The target is proteasome assembly chaperone 3 from Candidatus Bathyarchaeota.

Target sequence: MAFPKTTSKFIRENGKTFTVYLVEFENAIFSFFFEGESRKIGTMAVATPRTSTSPSSSSLMLGYKNANITRLLSEYLASKFQKIAVSSVFIYLEDDIHTNQILLKLAKSIEIPLT

Starting nanobody, numbered sequentially: QWQLVESGGGLVQAGGSLRLSCTASGFPVSLVLIGWYRQTAGNEREWVALIIGAGSTLYADSVKGRFTISRDNAKNTVYLQMNSLKPEDTAVYYCTADDLRSSRILPDYWGQGTPVTVSS

Predicted starting complex, target first:
């Protein structure tokens, strides 16, 4: 049975675990960032990839907590994969610098192509 | 060849303002993850602000509300407007750019840095 490729990465810091779970479709990717053992969706954004003539752009789809990091992660991943990217961020703290740095590290740690 | 050139640093009194500029060559600033790091004496380089895509921004908590990152795509330039400066903001400020395909945690490209001194 063929499924979209998936990957997950995690970082442990200060007794907390932060996870990204990513699913790659032919024309889009979906990523889910979450804290601890929660398996919940949070604030969501969609982004288009940058092209040679256009920058990446994004829109908030759902929620408002951590909206800036959610949009940034979507734009980053869209350009990284050159596909439409949808990201969900479920994090307890709001706009926390340390947490945002961890989320960016998770997104950058994903290697292309997925195996 | 990617190149980043910073300007606008200097000496300023606490409570004052400065605007840093970073002009890029070799790539459009609209097509990369670009921003600012800083390094205080004897410490590691730390993230300050980032901008990507259509203008999504992210700030360190220590500068949120005081610093504003912006981008002028026509001039291929990124700015850091620094208001309500504190002595703790004294650092060398580096413009940075990331190759979005890179898995490195730190930025791939760094400018030479522009010193900012905030006197009390």
């Amino acid at each position: 049975m063929a499924f979209p490729k998936t990957t997950s990465k995690f970082i442990r810091e200060n007794g907390k675990t932060f996870t990204v779970y990513l699913v790659e479709f032919e024309n889009a990717i979906f990523s889910f960032f979450f804290e601890g053992e929660s398996r919940k969706i949070g604030t969501m954004a969609v982004a288009t990839p940058r092209t040679s003539t256009s920058p990446s752009s994004s829109s908030l789809m759902l929620g408002y907590k951590n909206a800036n990091i959610t949009r940034l992660l979507s734009e980053y991943l869209a350009s990284k994969f050159q596909k439409i990217a949808v990201s969900s961020v479920f994090i307890y703290l709001e706009d926390d610098i340390h947490t945002n740095q961890i989320l960016l590290k998770l997104a950058k740690s994903i290697e292309i192509p997925l195996t | 060849q990617w190149q980043l050139v910073e300007s606008g640093g200097g000496l300023v009194q606490a409570g004052g303002s400065l605007r840093l500029s970073c002009t890029a060559s070799g790539f459009p600033v609209s097509l990369v993850l670009i921003g600012w790091y800083r390094q205080t004496a004897g410490n590691e380089r730390e993230w300050v602000a980032l901008i990507i895509g259509a203008g999504s921004t992210l700030y360190a908590d220590s500068v949120k509300g005081r610093f504003t990152i912006s981008r002028d795509n026509a001039k291929n330039t990124v700015y850091l407007q620094m208001n309500s400066l504190k002595p703790e903001d004294t650092a060398v400020y580096y413009c940075t750019a990331d190759d979005l395909r890179s898995s490195r945690i730190l930025p791939d490209y760094w400018g030479q840095g522009t010193p900012v001194t905030v006197s009390s």

All structures here are modelled, and every verdict on binding is a prediction drawn from them, not a measurement.

The first candidate is S30I/L50Y/I105Y. Binder S30 and L50 only graze target P55 and L104, respectively, while I105 in CDR3 rests on target K105 and makes a backbone hydrogen bond to K108. The trio is predicted to be tolerated, with no gain, so the start remains the incumbent. Y105 keeps the old contacts, and Y50 packs against target L104 and hydrogen-bonds to K108, but the extra contacts bring no net benefit.

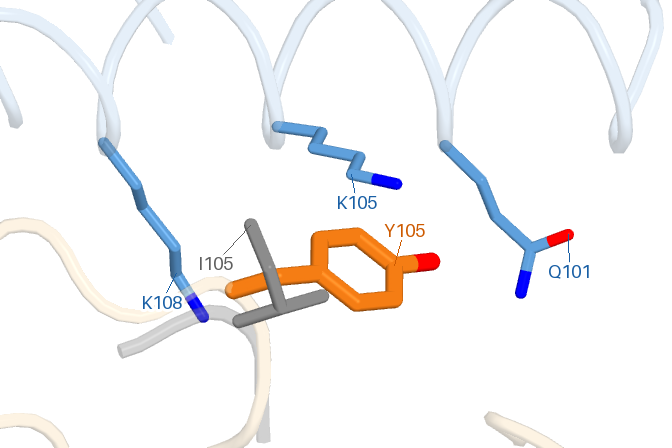
I105Y beside target Q101, K105 and K108, with the old side chain gray, the new one orange and target residues blue. Only one of the repeated predictions is pictured each time, with dashes for its possible hydrogen bonds; a bond that most other predictions lack is treated as absent in the text.

L58R replaces a CDR2 leucine lying against target I69, L72 and N100. By the model, this candidate is less likely to bind, and it is dropped. No reliable pose emerges, plausibly because a long, charged side chain suits this largely hydrophobic patch poorly.

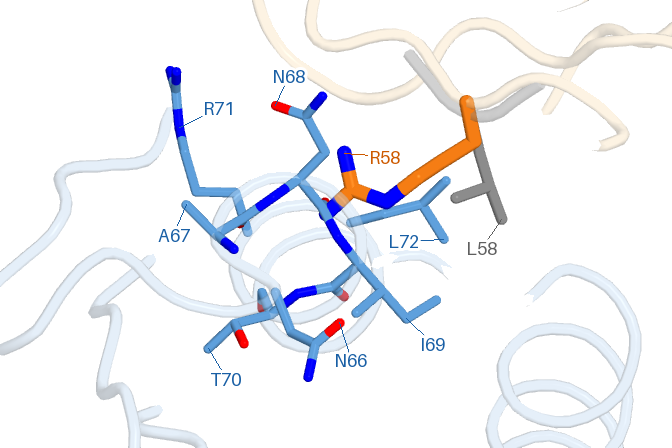
L58R laid onto the incumbent's pose, with target residues N66 through L72.

S30I/L58S/L106D changes the same leucine along with two binder residues that just brush target P55 and K108. The model finds binding about equally likely, and the incumbent stays. I30 settles against target P55, while binder S58 hardly reaches target L72 and N100. Either a small residue is acceptable at 58 or the other changes offset its cost.

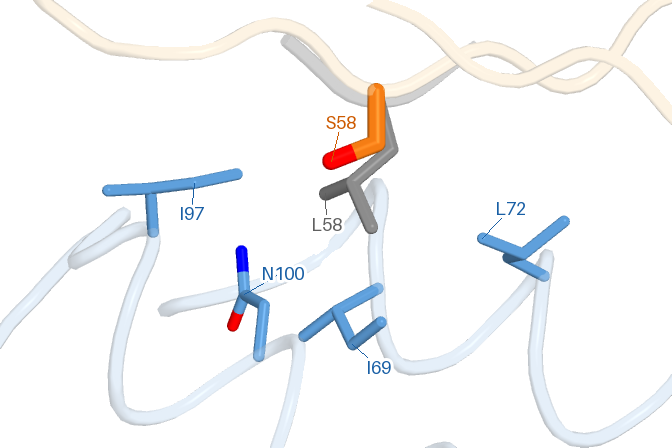
L58S with target I69, L72, I97 and N100.

S30L/L50Y/I52K alters the lightly engaged binder positions 30 and 50, plus I52, which sits against target L72, E75 and Y76. The set is predicted to be damaging and is left behind. The model cannot place it with confidence. Lysine beside the target's leucine and tyrosine is a reasonable suspect, though it is never tested alone.

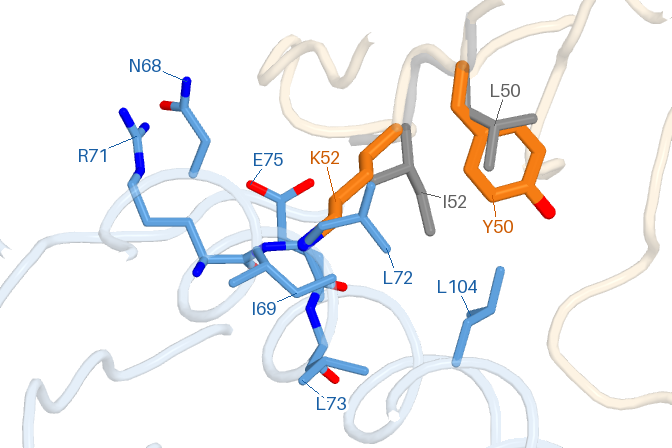
I52K and L50Y laid onto the incumbent's pose, near target L72, E75 and L104.

I52T puts a smaller, polar side chain into that same CDR2 site. It is predicted to be tolerated but is not adopted. T52 still touches target L72 and E75 and adds a hydrogen bond to E75, which may compensate for the packing lost at target Y76 and, through binder L31, at target R50.

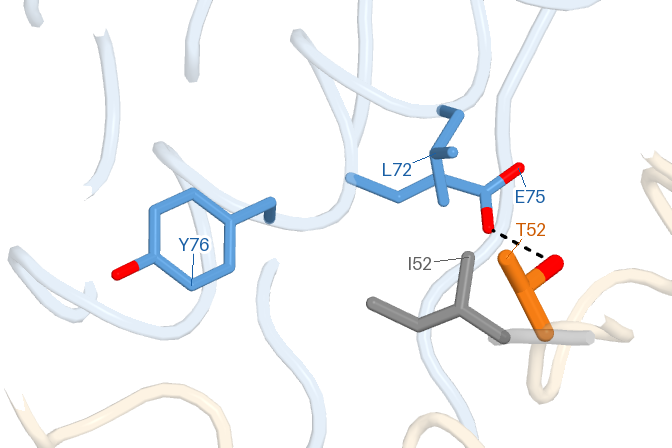
I52T with target L72, E75 and Y76.

A54S adds a hydroxyl to a CDR2 alanine that pairs backbone to backbone with target S56 and leans on target S57. The model rates this candidate more likely to bind, and it becomes the incumbent. Binder S54 preserves both contacts and hydrogen-bonds to target E75 through backbone and side chain. A small donor seems able to reach the carboxylate without upsetting the loop.

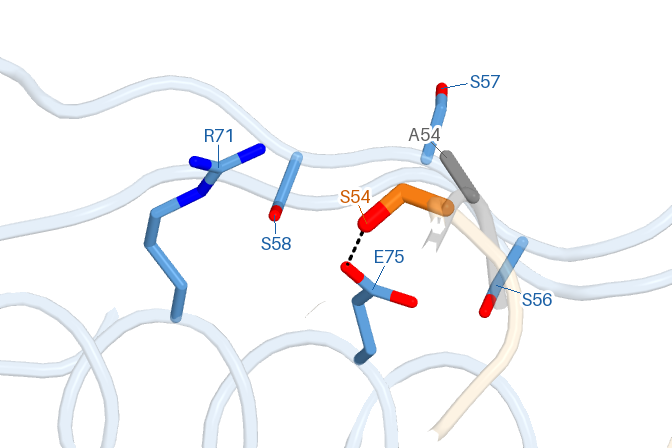
A54S with target S56, S57, S58, R71 and E75.

In CDR3, L100F replaces a leucine that now contacts target Y76 and S79. The change is predicted to be strongly advantageous and is carried forward. F100 retains those partners and extends to target R50 and K80. The broad ring probably covers more surface, including the nonpolar stems of the two basic side chains.

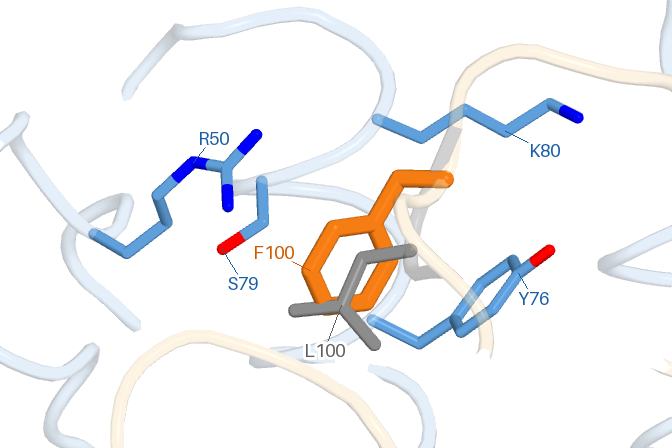
L100F with target R50, Y76, S79 and K80.

G53F puts a ring on a CDR2 glycine that only skims target P55, S56 and E75. Binding becomes much less likely, by the model, so glycine stays. F53 does pack against target S56 and E75, but contacts shift elsewhere: binder L33 and I52 both leave target Y76, and L33 moves onto target L72. The added bulk appears to reseat the binder.

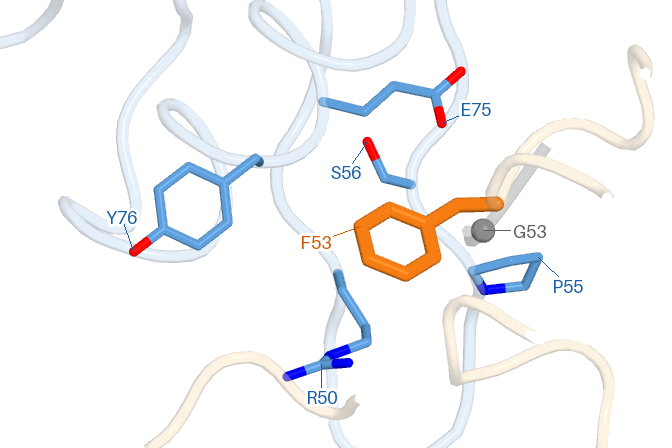
G53F with target R50, P55, S56, E75 and Y76.

S54T adds a methyl group to the binder serine that hydrogen-bonds to target E75. This is predicted to be damaging, and serine is retained. T54 keeps the backbone pairing with target S56 and touches target P55 and S57, but the bonds to E75 disappear. That supports the idea that they account for serine's advantage.

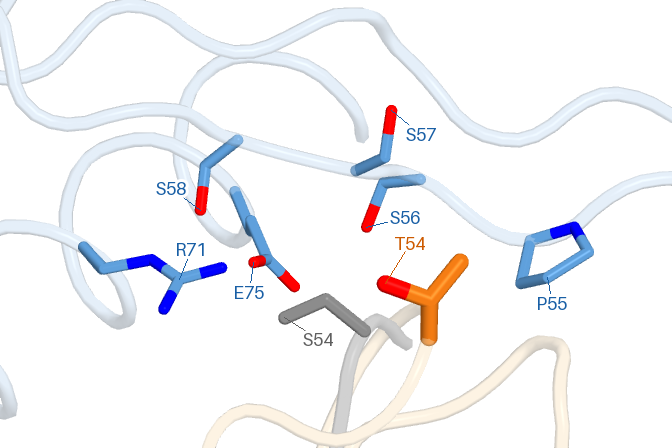
S54T with target P55, S56, S57 and E75.

L31K/S56N/F100P spans all three CDRs. Binder L31 makes a backbone hydrogen bond to target R50 and lies along target S52, S54 and P55. Binder S56 grazes target R71 and E75, and F100 covers the patch around target Y76. The model makes this candidate far less likely to bind, and it is discarded. Without a trustworthy pose, the loss cannot be traced to one change, although giving up two hydrophobic side chains could contribute.

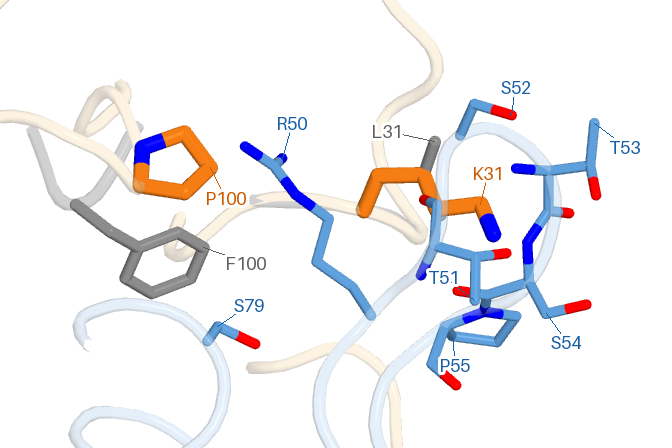
L31K and F100P laid onto the incumbent's pose, with target R50 through P55 and S79.

I105L swaps isomers at the CDR3 position that contacts target K105 and K108. The predicted effect is neutral, so isoleucine stays. Leucine reproduces both the packing and the backbone hydrogen bond, as tyrosine does, suggesting that exact side-chain shape matters little here.

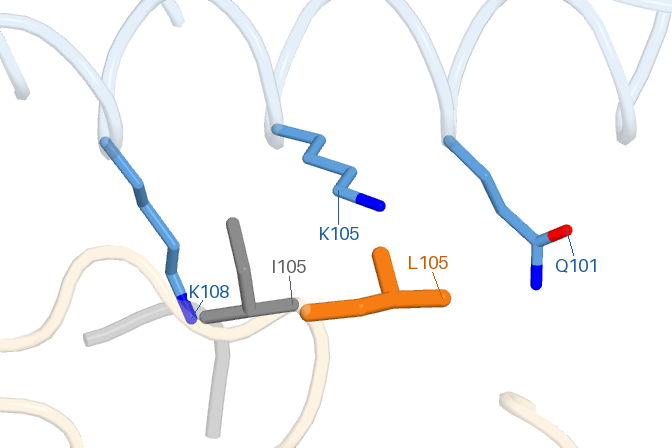
I105L with target Q101, K105 and K108.

L58Y enlarges the binder leucine, which in this incumbent nestles against target N68, I69 and L72. It is predicted to be severely damaging and is not kept. The model finds no convincing bound arrangement, perhaps because a rigid aromatic ring cannot fit against this stretch of helix.

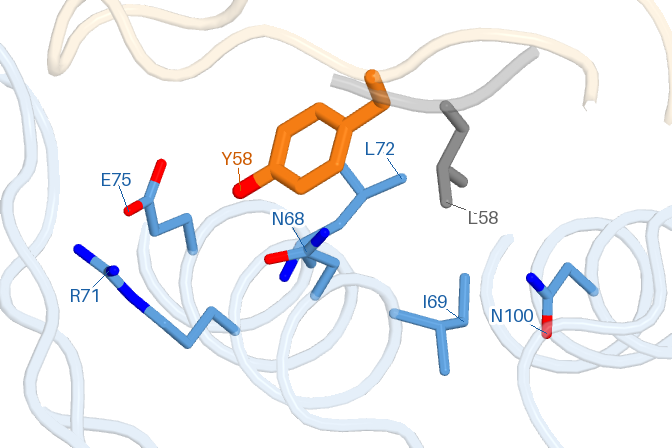
L58Y with target N68, I69, L72 and N100.

G53H returns to the glycine near target P55, S56 and E75. By the model, the candidate is much less likely to bind, leaving the incumbent in place. H53 gains hydrogen bonds to target E75, yet binder L33 and I52 lose target Y76, and binder S54 loses its backbone pairing with target S56. Two different rings cause similar disruption, so this position probably needs glycine's small size or backbone freedom.

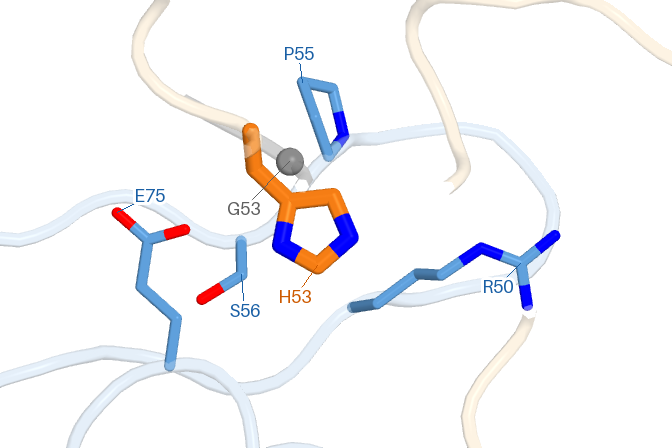
G53H with target R50, P55, S56 and E75.

S56R/L58M/F100P changes the binder serine at the edge of target R71 and E75, the leucine on target N68, I69 and L72, and the phenylalanine on target R50, Y76, S79 and K80. The combination is predicted to be highly advantageous, and all three changes enter the incumbent. R56 lies along target R71, L72 and E75 and forms a salt bridge with E75, despite the nearby positive charge of R71. M58 contacts target L72, N100 and Q101, while P100 gives up the ring's packing and makes a backbone hydrogen bond to target K80. Arginine's reach and methionine's flexibility may outweigh that loss, but no candidate separates their contributions.

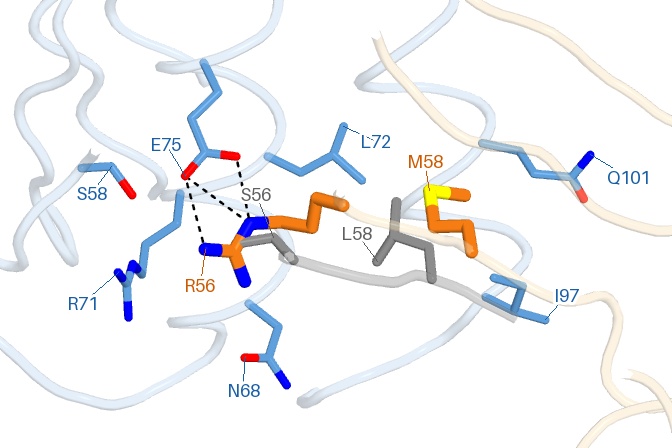
L58M and S56R with target R71, L72, E75, I97 and Q101.

S30K/R56T/S103T replaces that arginine, a binder serine that grazes target R50, and another resting on target S109 and E111. The model judges binding far less likely, and the set is rejected. K30 picks up target T53, and T103 retains only target E111. T56 offers target E75 a hydrogen bond in place of the salt bridge, and binder S54 loses its own hydrogen bond to E75. A looser hold on that glutamate is a plausible part of the cost.

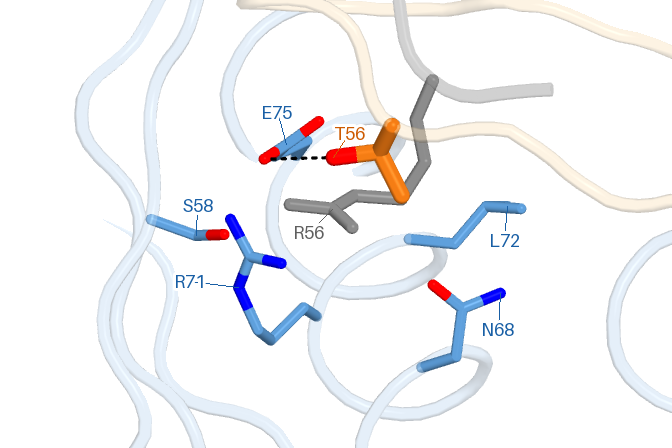
R56T with target S58, N68, R71, L72 and E75.

S103T alone isolates the CDR3 serine beside target S109 and E111. It is predicted to be damaging, so serine stays. T103 keeps both contacts, but neighbouring binder S102 loses its backbone hydrogen bond to target K80, possibly because the branched side chain nudges the loop. This change may therefore explain some of the preceding candidate's larger drop.

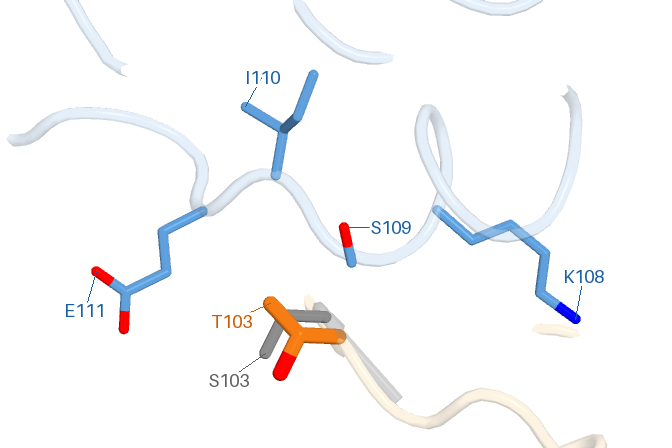
S103T with target K108, S109, I110 and E111.

P100D replaces the binder proline, whose contact is a backbone hydrogen bond to target K80. This candidate is more likely to bind, by the model, and takes over as incumbent. D100 forms a salt bridge with target R50 and packs against target Y76, S79 and K80, while binder L31 regains the target loop at S52, S54 and P55. Aspartate probably suits the site because it restores packing and complements the positive charges around it.

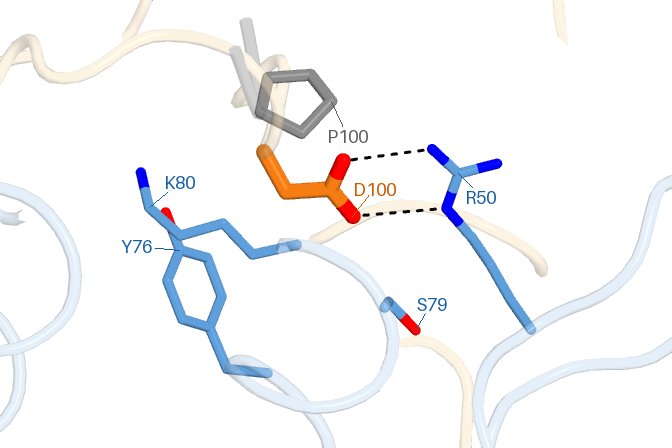
P100D with target R50, Y76, S79 and K80.

The best design overall is A54S/S56R/L58M/L100D. It has a confidently modelled interface and is predicted to be far more likely to bind than the start.

Final sequence: QWQLVESGGGLVQAGGSLRLSCTASGFPVSLVLIGWYRQTAGNEREWVALIIGSGRTMYADSVKGRFTISRDNAKNTVYLQMNSLKPEDTAVYYCTADDDRSSRILPDYWGQGTPVTVSS

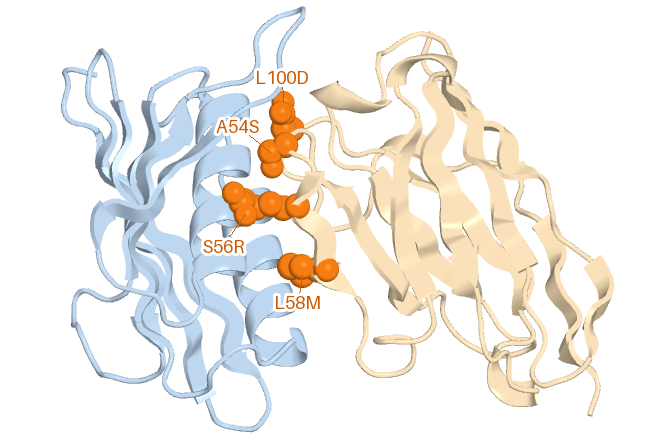
The final complex, with the target pale blue, the binder pale orange and side chains that differ from the start as orange spheres.

Against this target, the predictions favor a CDR2 that engages the helix carrying L72, E75 and Y76. On the binder, that means glycine at 53, serine at 54 to hydrogen-bond with target E75, and arginine at 56 for a salt bridge, alongside a flexible hydrophobic methionine at 58. The support for those last two comes from combined changes. Isoleucine or threonine serves at 52.

In CDR3, the predictions favor a residue at 100 that covers target Y76, S79 and K80 and reaches R50. Phenylalanine and aspartate both do so, though they are never compared directly. Binder 105 accepts either isoleucine or leucine. The final model also retains binder L31 on the target loop around S52, W47 on target I97 and Q101, and D98 paired with target K108, none of them tested alone.

The binder changes to avoid, by the model, are rings at 53, arginine or tyrosine at 58, and threonine at 54 or 103. Even a change that adds contacts of its own can be a predicted loss when its neighbours give up theirs.